# Reading a minibinder's interface, side chain by side chain

The starting design was a 71-residue helical minibinder, set against a cro/C1-type helix-turn-helix domain-containing protein from Streptomyces shenzhenensis.

Target: MAEYQADLMRLASAVKARRLELRWSKQRAADEAGVTIVTYRNVEAGRSARETTYAGIDRAFDWAPGTCTAILQGAESPQPAGTVVEGVRYVSPAATSLDAEETIRRVVQDVMIAVLPDATAREISAANETIIETLKRKGVLRAT

Starting binder: SAEERIKELIKDKKISPFKRALMVFVLFFLGKMPPEEAIDKLEEIKKDIKDENSEESRSIKKLIEIVKAEL

The predicted pose of the binder on its target:
Amino acid sequence: MAEYQADLMRLASAVKARRLELRWSKQRAADEAGVTIVTYRNVEAGRSARETTYAGIDRAFDWAPGTCTAILQGAESPQPAGTVVEGVRYVSPAATSLDAEETIRRVVQDVMIAVLPDATAREISAANETIIETLKRKGVLRAT
Amino acid sequence: SAEERIKELIKDKKISPFKRALMVFVLFFLGKMPPEEAIDKLEEIKKDIKDENSEESRSIKKLIEIVKAEL
């Protein structure tokens, strides 16, 4: 279906944007991901690849395991590799206005986890919801 | 420290101005950054946006207004 092609193009765009952010050539990205340059070019061209290719790209780009697959399933931004602080560092590609609330929620939660190490998940969630509600009321986020 | 790492990311121009502004706002909201400092950093980040009429620039302006209300 055309939906899967749009998902592949979204992944291709995210992968390219991250490579350019790292200032890597396609050959270097392929080398770091442990794949051939042909395989890597296929991913940037919006073609599907094996899960092992996606795992290699996740690792090479310092993305959380499963990030490429999650993007194919509708995720907009790459998932960070294992730490909240590193996740905040990877605030780069592909977020659209349609997913702005999700991007904001992720940034807010990541910063709160980093600076409130003793807070419970419940406390973080409550504060996150208060921040999101405030941003919606003040027109920073669209109320939806 | 994780807090120091966040402050370095706020200066990292590879990160979009809006996301950096959100980091500043959250530090302010949590009491980790005084309002005067938050306003200064938000104004600085807003200068990185070429189109001051963009949704991103207007959103940062609104964040500044929220922080100023706490002065």

The binder's second helix laid Phe18, Leu22, Met23, Val26 and Leu30 along a hydrophobic target stretch from Ile104 to Leu116. Its first helix met target Val111, Ala114 and Val115, while its fourth reached the segment around target Lys138 and Val140.

All structures and outcomes were computed rather than measured, so every effect on binding is a prediction that no experiment has tested. Each round began from the best design so far, called the reference.

## 1. A2I/K62I

A2I/K62I ranked worse than the starting design. Binder Ala2 had rested on target Ala114, and binder Lys62 had hydrogen-bonded to the backbone of target Gly139. The variant had no reliable pose, leaving the cause unresolved.

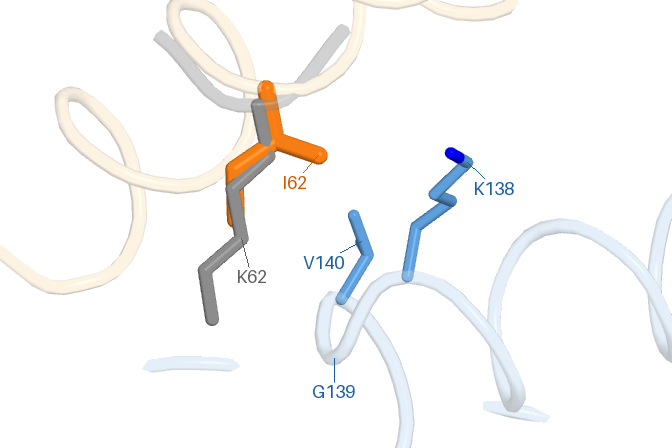
K62I is shown near target Lys138, Gly139 and Val140, with the old side chain gray, the new one orange and target residues blue. Each close-up shows one of several predicted models, with close polar atoms joined by dashes; some don't hold up in repeat predictions, and the text doesn't count them.

## 2. F25M/F29L/K32I

F25M/F29L/K32I was computed to be unfavorable. Binder Phe25 and Phe29 had covered target Leu135 and Ile131, while binder Lys32 grazed target Val115. Losing both rings may have thinned the packing, but no dependable complex emerged to show it.

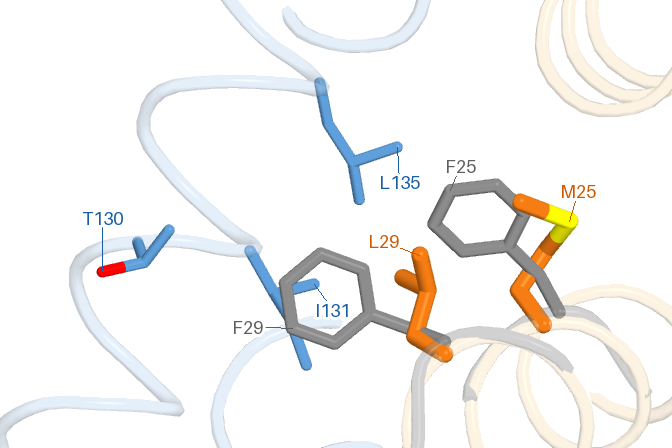
F25M/F29L is overlaid on the earlier pose beside target Thr130, Ile131 and Leu135.

## 3. L9Y/V26F

With L9Y/V26F, the design was less likely to bind, by the model. Binder Leu9 had no lasting contact, whereas binder Val26 sat against target Val108 and Val111. A ring could have crowded that spot, though the pose was too uncertain to tell.

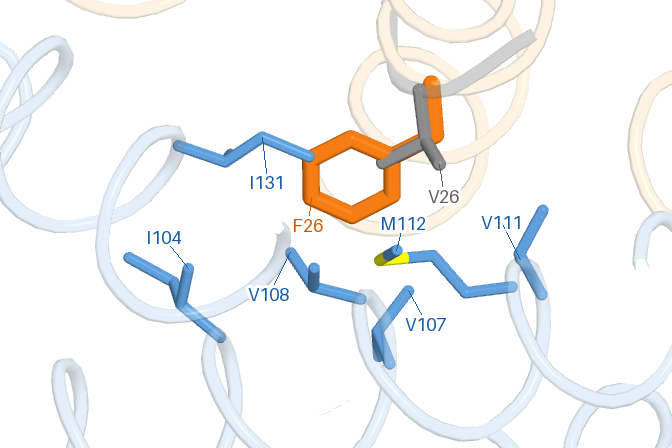
V26F is overlaid on the earlier pose near target Val108, Val111 and Met112.

## 4. R5W/K19M/S59W

R5W/K19M/S59W also ranked worse. In the binder, Arg5 had lacked a steady partner, Lys19 had leaned on target Thr103, and Ser59 had brushed target Val140. Without a credible pose, the contacts offered no explanation.

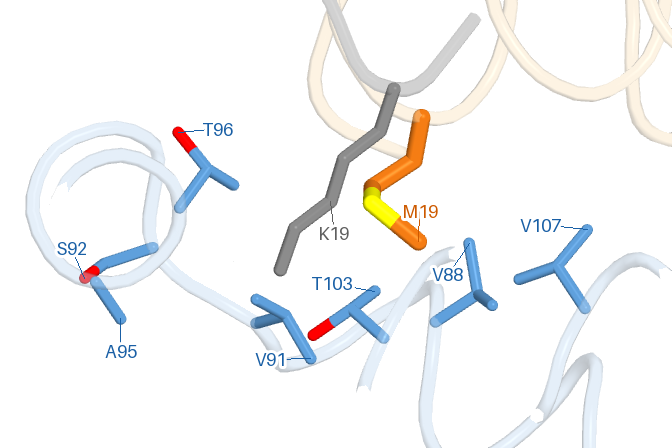
K19M appears near target Val91, Thr103 and Val107.

## 5. A2R/E3N/L30A

A2R/E3N/L30A left the ranking about level. The new side chains kept their target partners: Ala114, Val115, and Met112 with Leu116, respectively. The binder shifted, gaining packing around target Val108, Met112 and Val115 but losing it at Thr103 and Leu135, a trade that may have evened out. The starting design remained the reference.

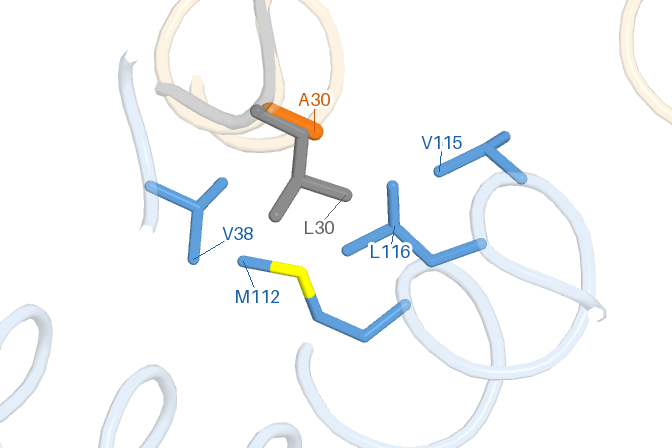
L30A is shown by target Met112, Val115 and Leu116, with the old binder laid onto the new pose.

## 6. K14Y/I66Q

The model made K14Y/I66Q less likely to bind. Binder Lys14 had no regular partner, but binder Ile66 had packed against target Lys138. Polar glutamine may suit the lysine's hydrocarbon stem less well, although no trustworthy pose supported that inference.

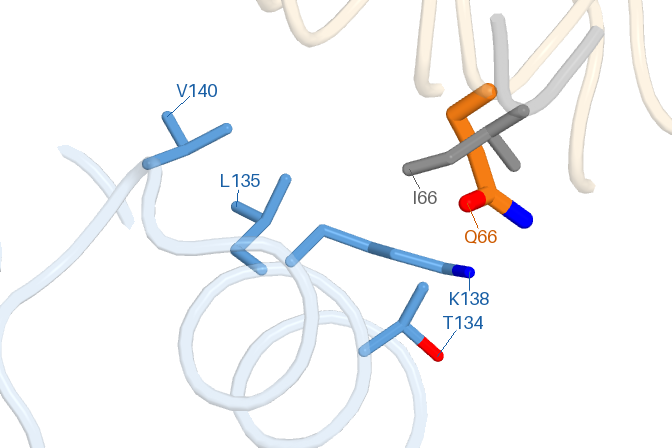
I66Q appears near target Leu135, Lys138 and Val140.

## 7. K19R/L30V

K19R/L30V ranked better and became the reference. Binder residue 19 left target Thr103, packing on Ser92 and forming a salt bridge with Asp99. Binder Val30 retained target Met112 and Leu116, and a shift brought binder Leu22 onto target Val108 and binder Leu27 onto target Val115. The charge pair, the closer packing, or both could have helped.

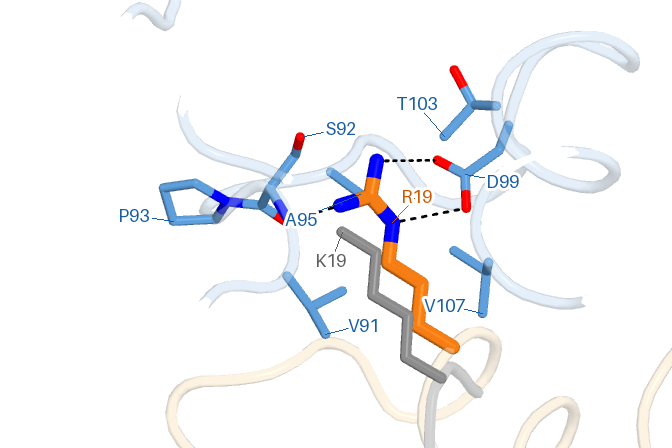
K19R is shown with target Ser92, Asp99 and Thr103.

## 8. V30G/K62A

V30G/K62A was computed to be strongly unfavorable, and no convincing pose remained. Glycine removed the binder side chain covering target Met112 and Leu116, and it also tends to loosen helices. Alanine could not reproduce binder Lys62's hydrogen bond to target Gly139 or its reach toward Val140. Either loss could have mattered.

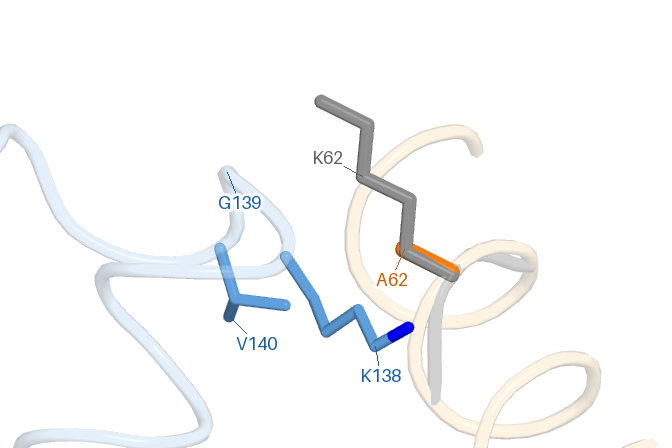
K62A is overlaid on the earlier pose near target Lys138, Gly139 and Val140.

## 9. R19F/V26M

R19F/V26M ranked far worse. Binder residue 19 gave up the charge that paired with target Asp99, and a longer side chain entered the site against target Val108 and Val111. The pose was unreliable, but as in round 3, enlarging binder Val26 accompanied a decline.

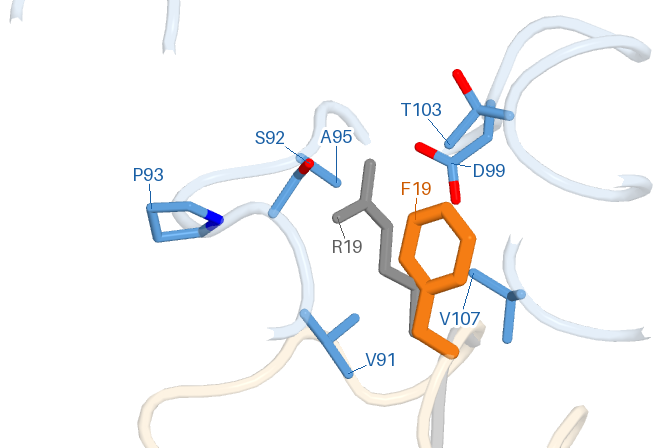
R19F is overlaid on the earlier pose near target Ser92, Asp99 and Thr103.

## 10. F18Y/K32P

After F18Y/K32P, binding was less likely, by the model. Binder Phe18 had packed on target Ile104 and Val140, but tyrosine only skimmed Ala100, perhaps because its hydroxyl suited that greasy site poorly. Binder Pro32 lost target Val115, and the shifted pose separated binder Leu22 from target Val108.

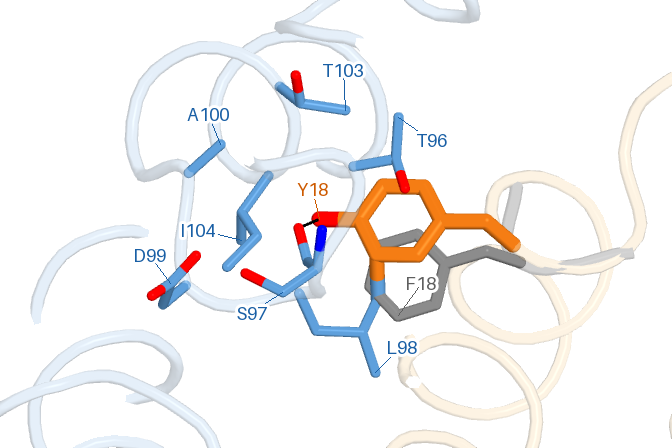
F18Y is shown near target Ala100 and Ile104, with the old binder laid onto the new pose.

## 11. F25Y/E55R

F25Y/E55R ranked below the reference. Binder residue 25 moved from target Leu135 to Ile131. Binder Arg55 still touched target Leu98, but now placed a positive charge near target Arg142, making repulsion a plausible contributor.

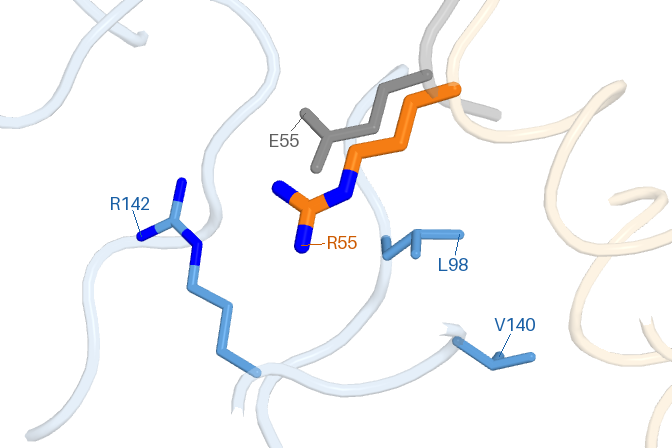
E55R appears with target Leu98, Val140 and Arg142.

## 12. R19N/V30I

The computed effect of R19N/V30I was unfavorable. Short, neutral binder Asn19 lost the salt bridge to target Asp99, while binder Ile30 kept target Met112 and Leu116. As the pose moved, binder Leu27 gained target Val111, but binder Phe18 and Leu22 lost target Ile104 and Val108, which may have cost more.

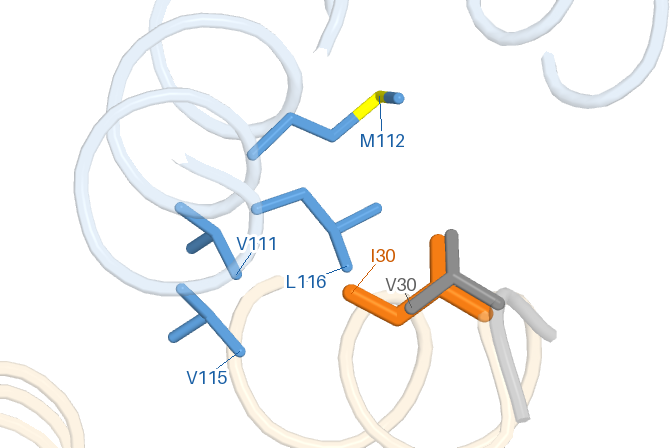
V30I is shown beside target Met112, Val115 and Leu116.

## 13. K14R/F29W

K14R/F29W was more likely to bind, by the model, and was carried forward. Binder Trp29 kept target Ile131 and exchanged Thr130 for Thr134, its broader ring plausibly covering that helix better. Binder Arg14 made a backbone-to-backbone hydrogen bond with target Ala75, which does not require arginine's side chain. The shifted pose also brought binder Val26 onto target Met112.

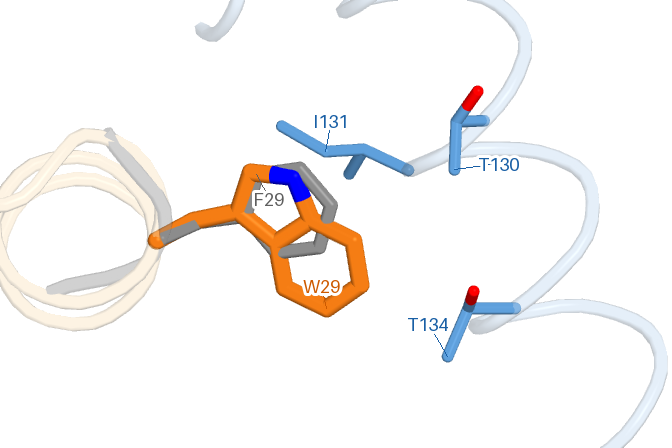
F29W is shown with target Thr130, Ile131 and Thr134, with the old binder laid onto the new pose.

## 14. A2G/L9I/R19Y

A2G/L9I/R19Y ranked better and became the reference. Binder Arg19 had by then bridged target Asp7 and Asp99, but lay near the like-charged Arg10. Tyrosine instead packed on target Val91, Thr103 and Val107, a largely nonpolar patch suited to a ring.

Binder residue 9 moved from target Thr69 to Val85, and binder Gly2 only grazed target Ala114 and Val115. In the new pose, binder Arg5 paired with target Glu86 and binder Ile6 gained target Val115, while binder Phe18 left target Leu98. This round alone could not apportion the credit.

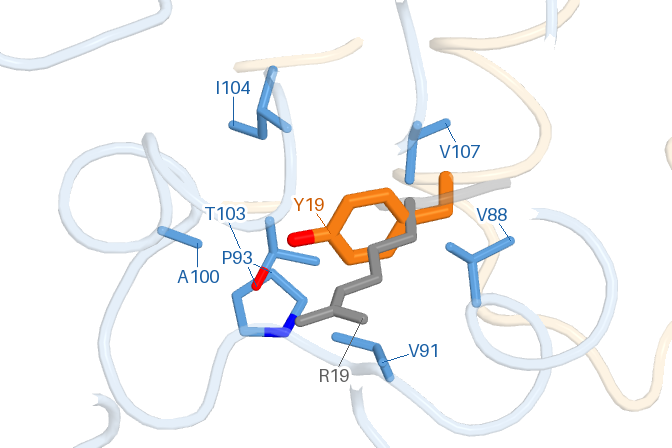
R19Y appears with target Val91, Thr103 and Val107.

## 15. I9L/Y19R/K62L

I9L/Y19R/K62L was computed to be unfavorable. Binder Leu9 lost target Val85, and binder Arg19 left target Val91 and Val107 for Asp7 and Gln73, again near Arg10. Binder Leu62 kept its packing but lost the hydrogen bond to target Gly139. The shift also broke binder Arg5's salt bridge and binder Leu22's contact with target Val108.

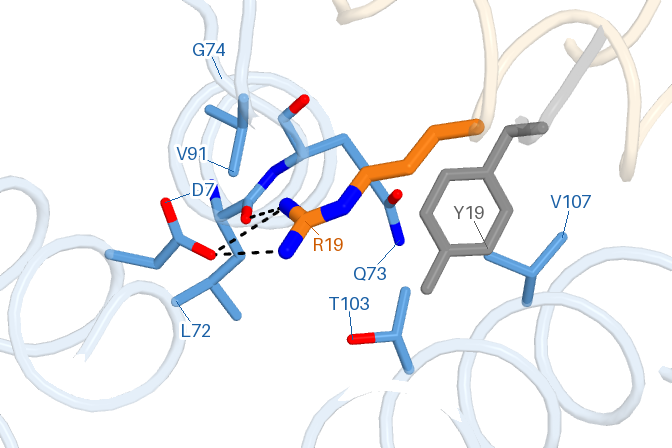
Y19R is shown among target Asp7, Gln73, Val91 and Val107.

## 16. F18L/E55K/L63K

By the model, F18L/E55K/L63K was far less likely to bind, and its placement was uncertain. Binder Phe18 had nestled among target Pro93, Ser97, Ile104 and Val140, a site leucine might underfill. The lysines added positive charge where the binder had lightly touched target Ser97, Leu135 and Val140, which could also have hurt.

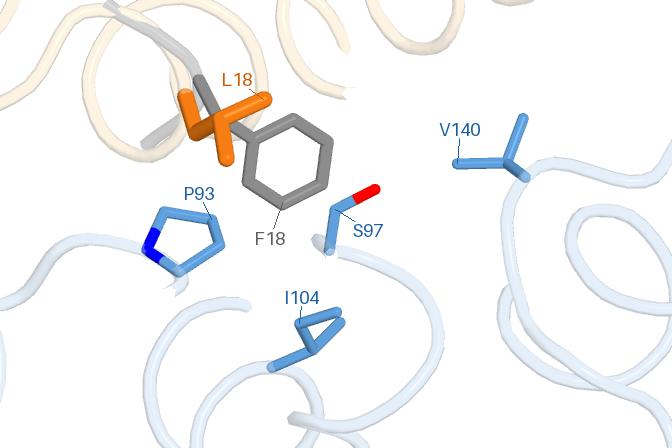
F18L is overlaid on the earlier pose among target Pro93, Ser97, Ile104 and Val140.

## 17. I9L/K46R/K62L

I9L/K46R/K62L ranked about the same, so the reference stood. Binder Leu9 slipped off target Val85, and binder residue 46 remained without a steady partner. Binder Leu62 packed on target Gly139 and Val140 without lysine's hydrogen bond, suggesting that this bond was dispensable.

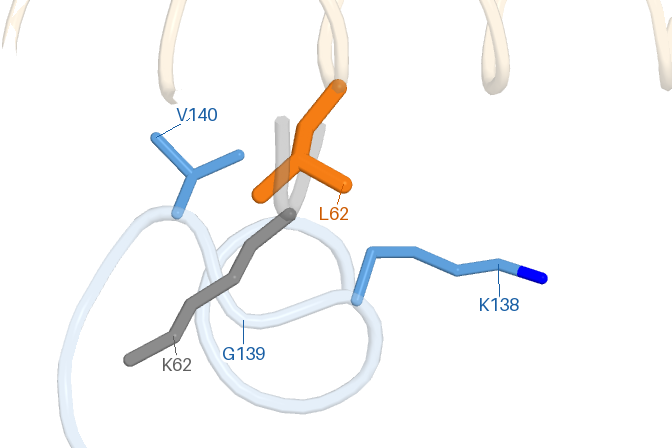
K62L appears beside target Lys138, Gly139 and Val140.

## 18. S59K/K62L

The ranking fell sharply with S59K/K62L. Binder Ser59 had hydrogen-bonded to target Ser97, whereas the longer lysine lay on Val140. Binder Leu62 kept its packing, but the displaced binder lost contacts with target Ile104, Val108 and Val115, despite new ones at Val111 and Gly139. Since K62L had just been tolerated, S59K was the likelier cause.

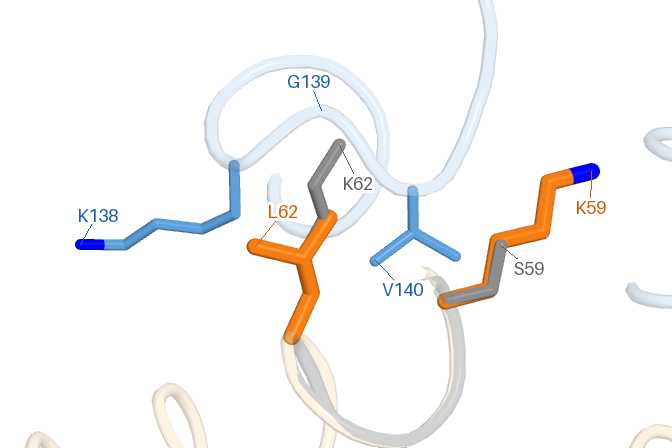
S59K/K62L is shown near target Lys138, Gly139 and Val140, with the old binder laid onto the new pose.

## 19. I9L/Y19R

I9L/Y19R ranked worse. Binder Leu9 moved to target Thr69, binder Arg19 abandoned the nonpolar patch for target Asp7 and Gln73, and binder Arg5 swapped target Glu86 for Glu51. Because round 17 had tolerated I9L, losing tyrosine's packing probably explained the decline here and in round 15.

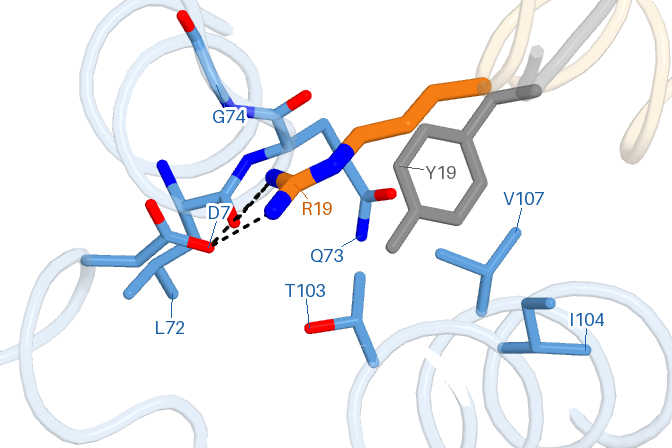
Y19R appears with target Asp7, Gln73, Thr103 and Val107.

## What the predictions favor

The design from round 14 was best overall, ranking far above the start with a confidently modeled interface. It carried A2G/L9I/K14R/K19Y/F29W/L30V.

Final binder: SGEERIKEIIKDKRISPFYRALMVFVLFWVGKMPPEEAIDKLEEIKKDIKDENSEESRSIKKLIEIVKAEL

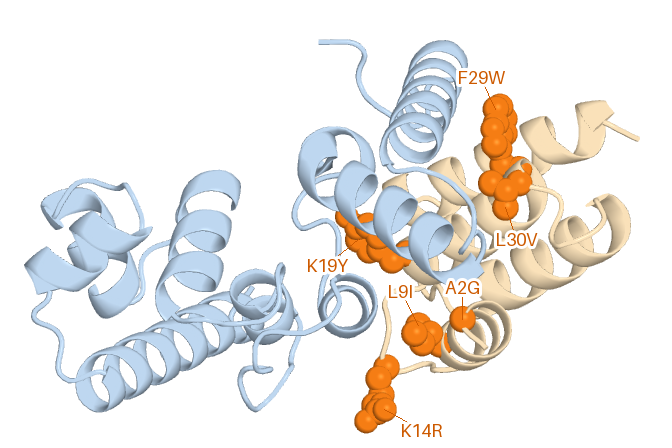
The final complex shows the target in pale blue, the binder in pale orange, and side chains differing from the start as orange spheres.

The predictions favored a hydrophobic second helix on the binder, with Leu22, Met23, Val26 and Leu27 along target Ile104 to Val115, and a modest aliphatic residue at binder position 30 against target Met112 and Leu116. Aromatic binder residues flanked this core: Phe18 between target Ile104 and Val140, Tyr19 over target Val91 and Val107, and Trp29 on target Ile131 and Thr134. Tyrosine's benefit did not establish that any ring would do, since phenylalanine at 19 had fared poorly alongside V26M.

At the edges, the favored binder paired Arg5 and Asp12 with target Glu86 and Arg89, and kept a small polar Ser59 beside target Ser97. Binder position 62 accepted lysine or leucine, both able to pack on target Val140.

Because substitutions came in groups, the cautions are inferences. On the binder, the predictions argued against extra bulk at 26 or 59, glycine at 30, replacing Phe18 or Tyr19, and positive charge at 55 near target Arg142.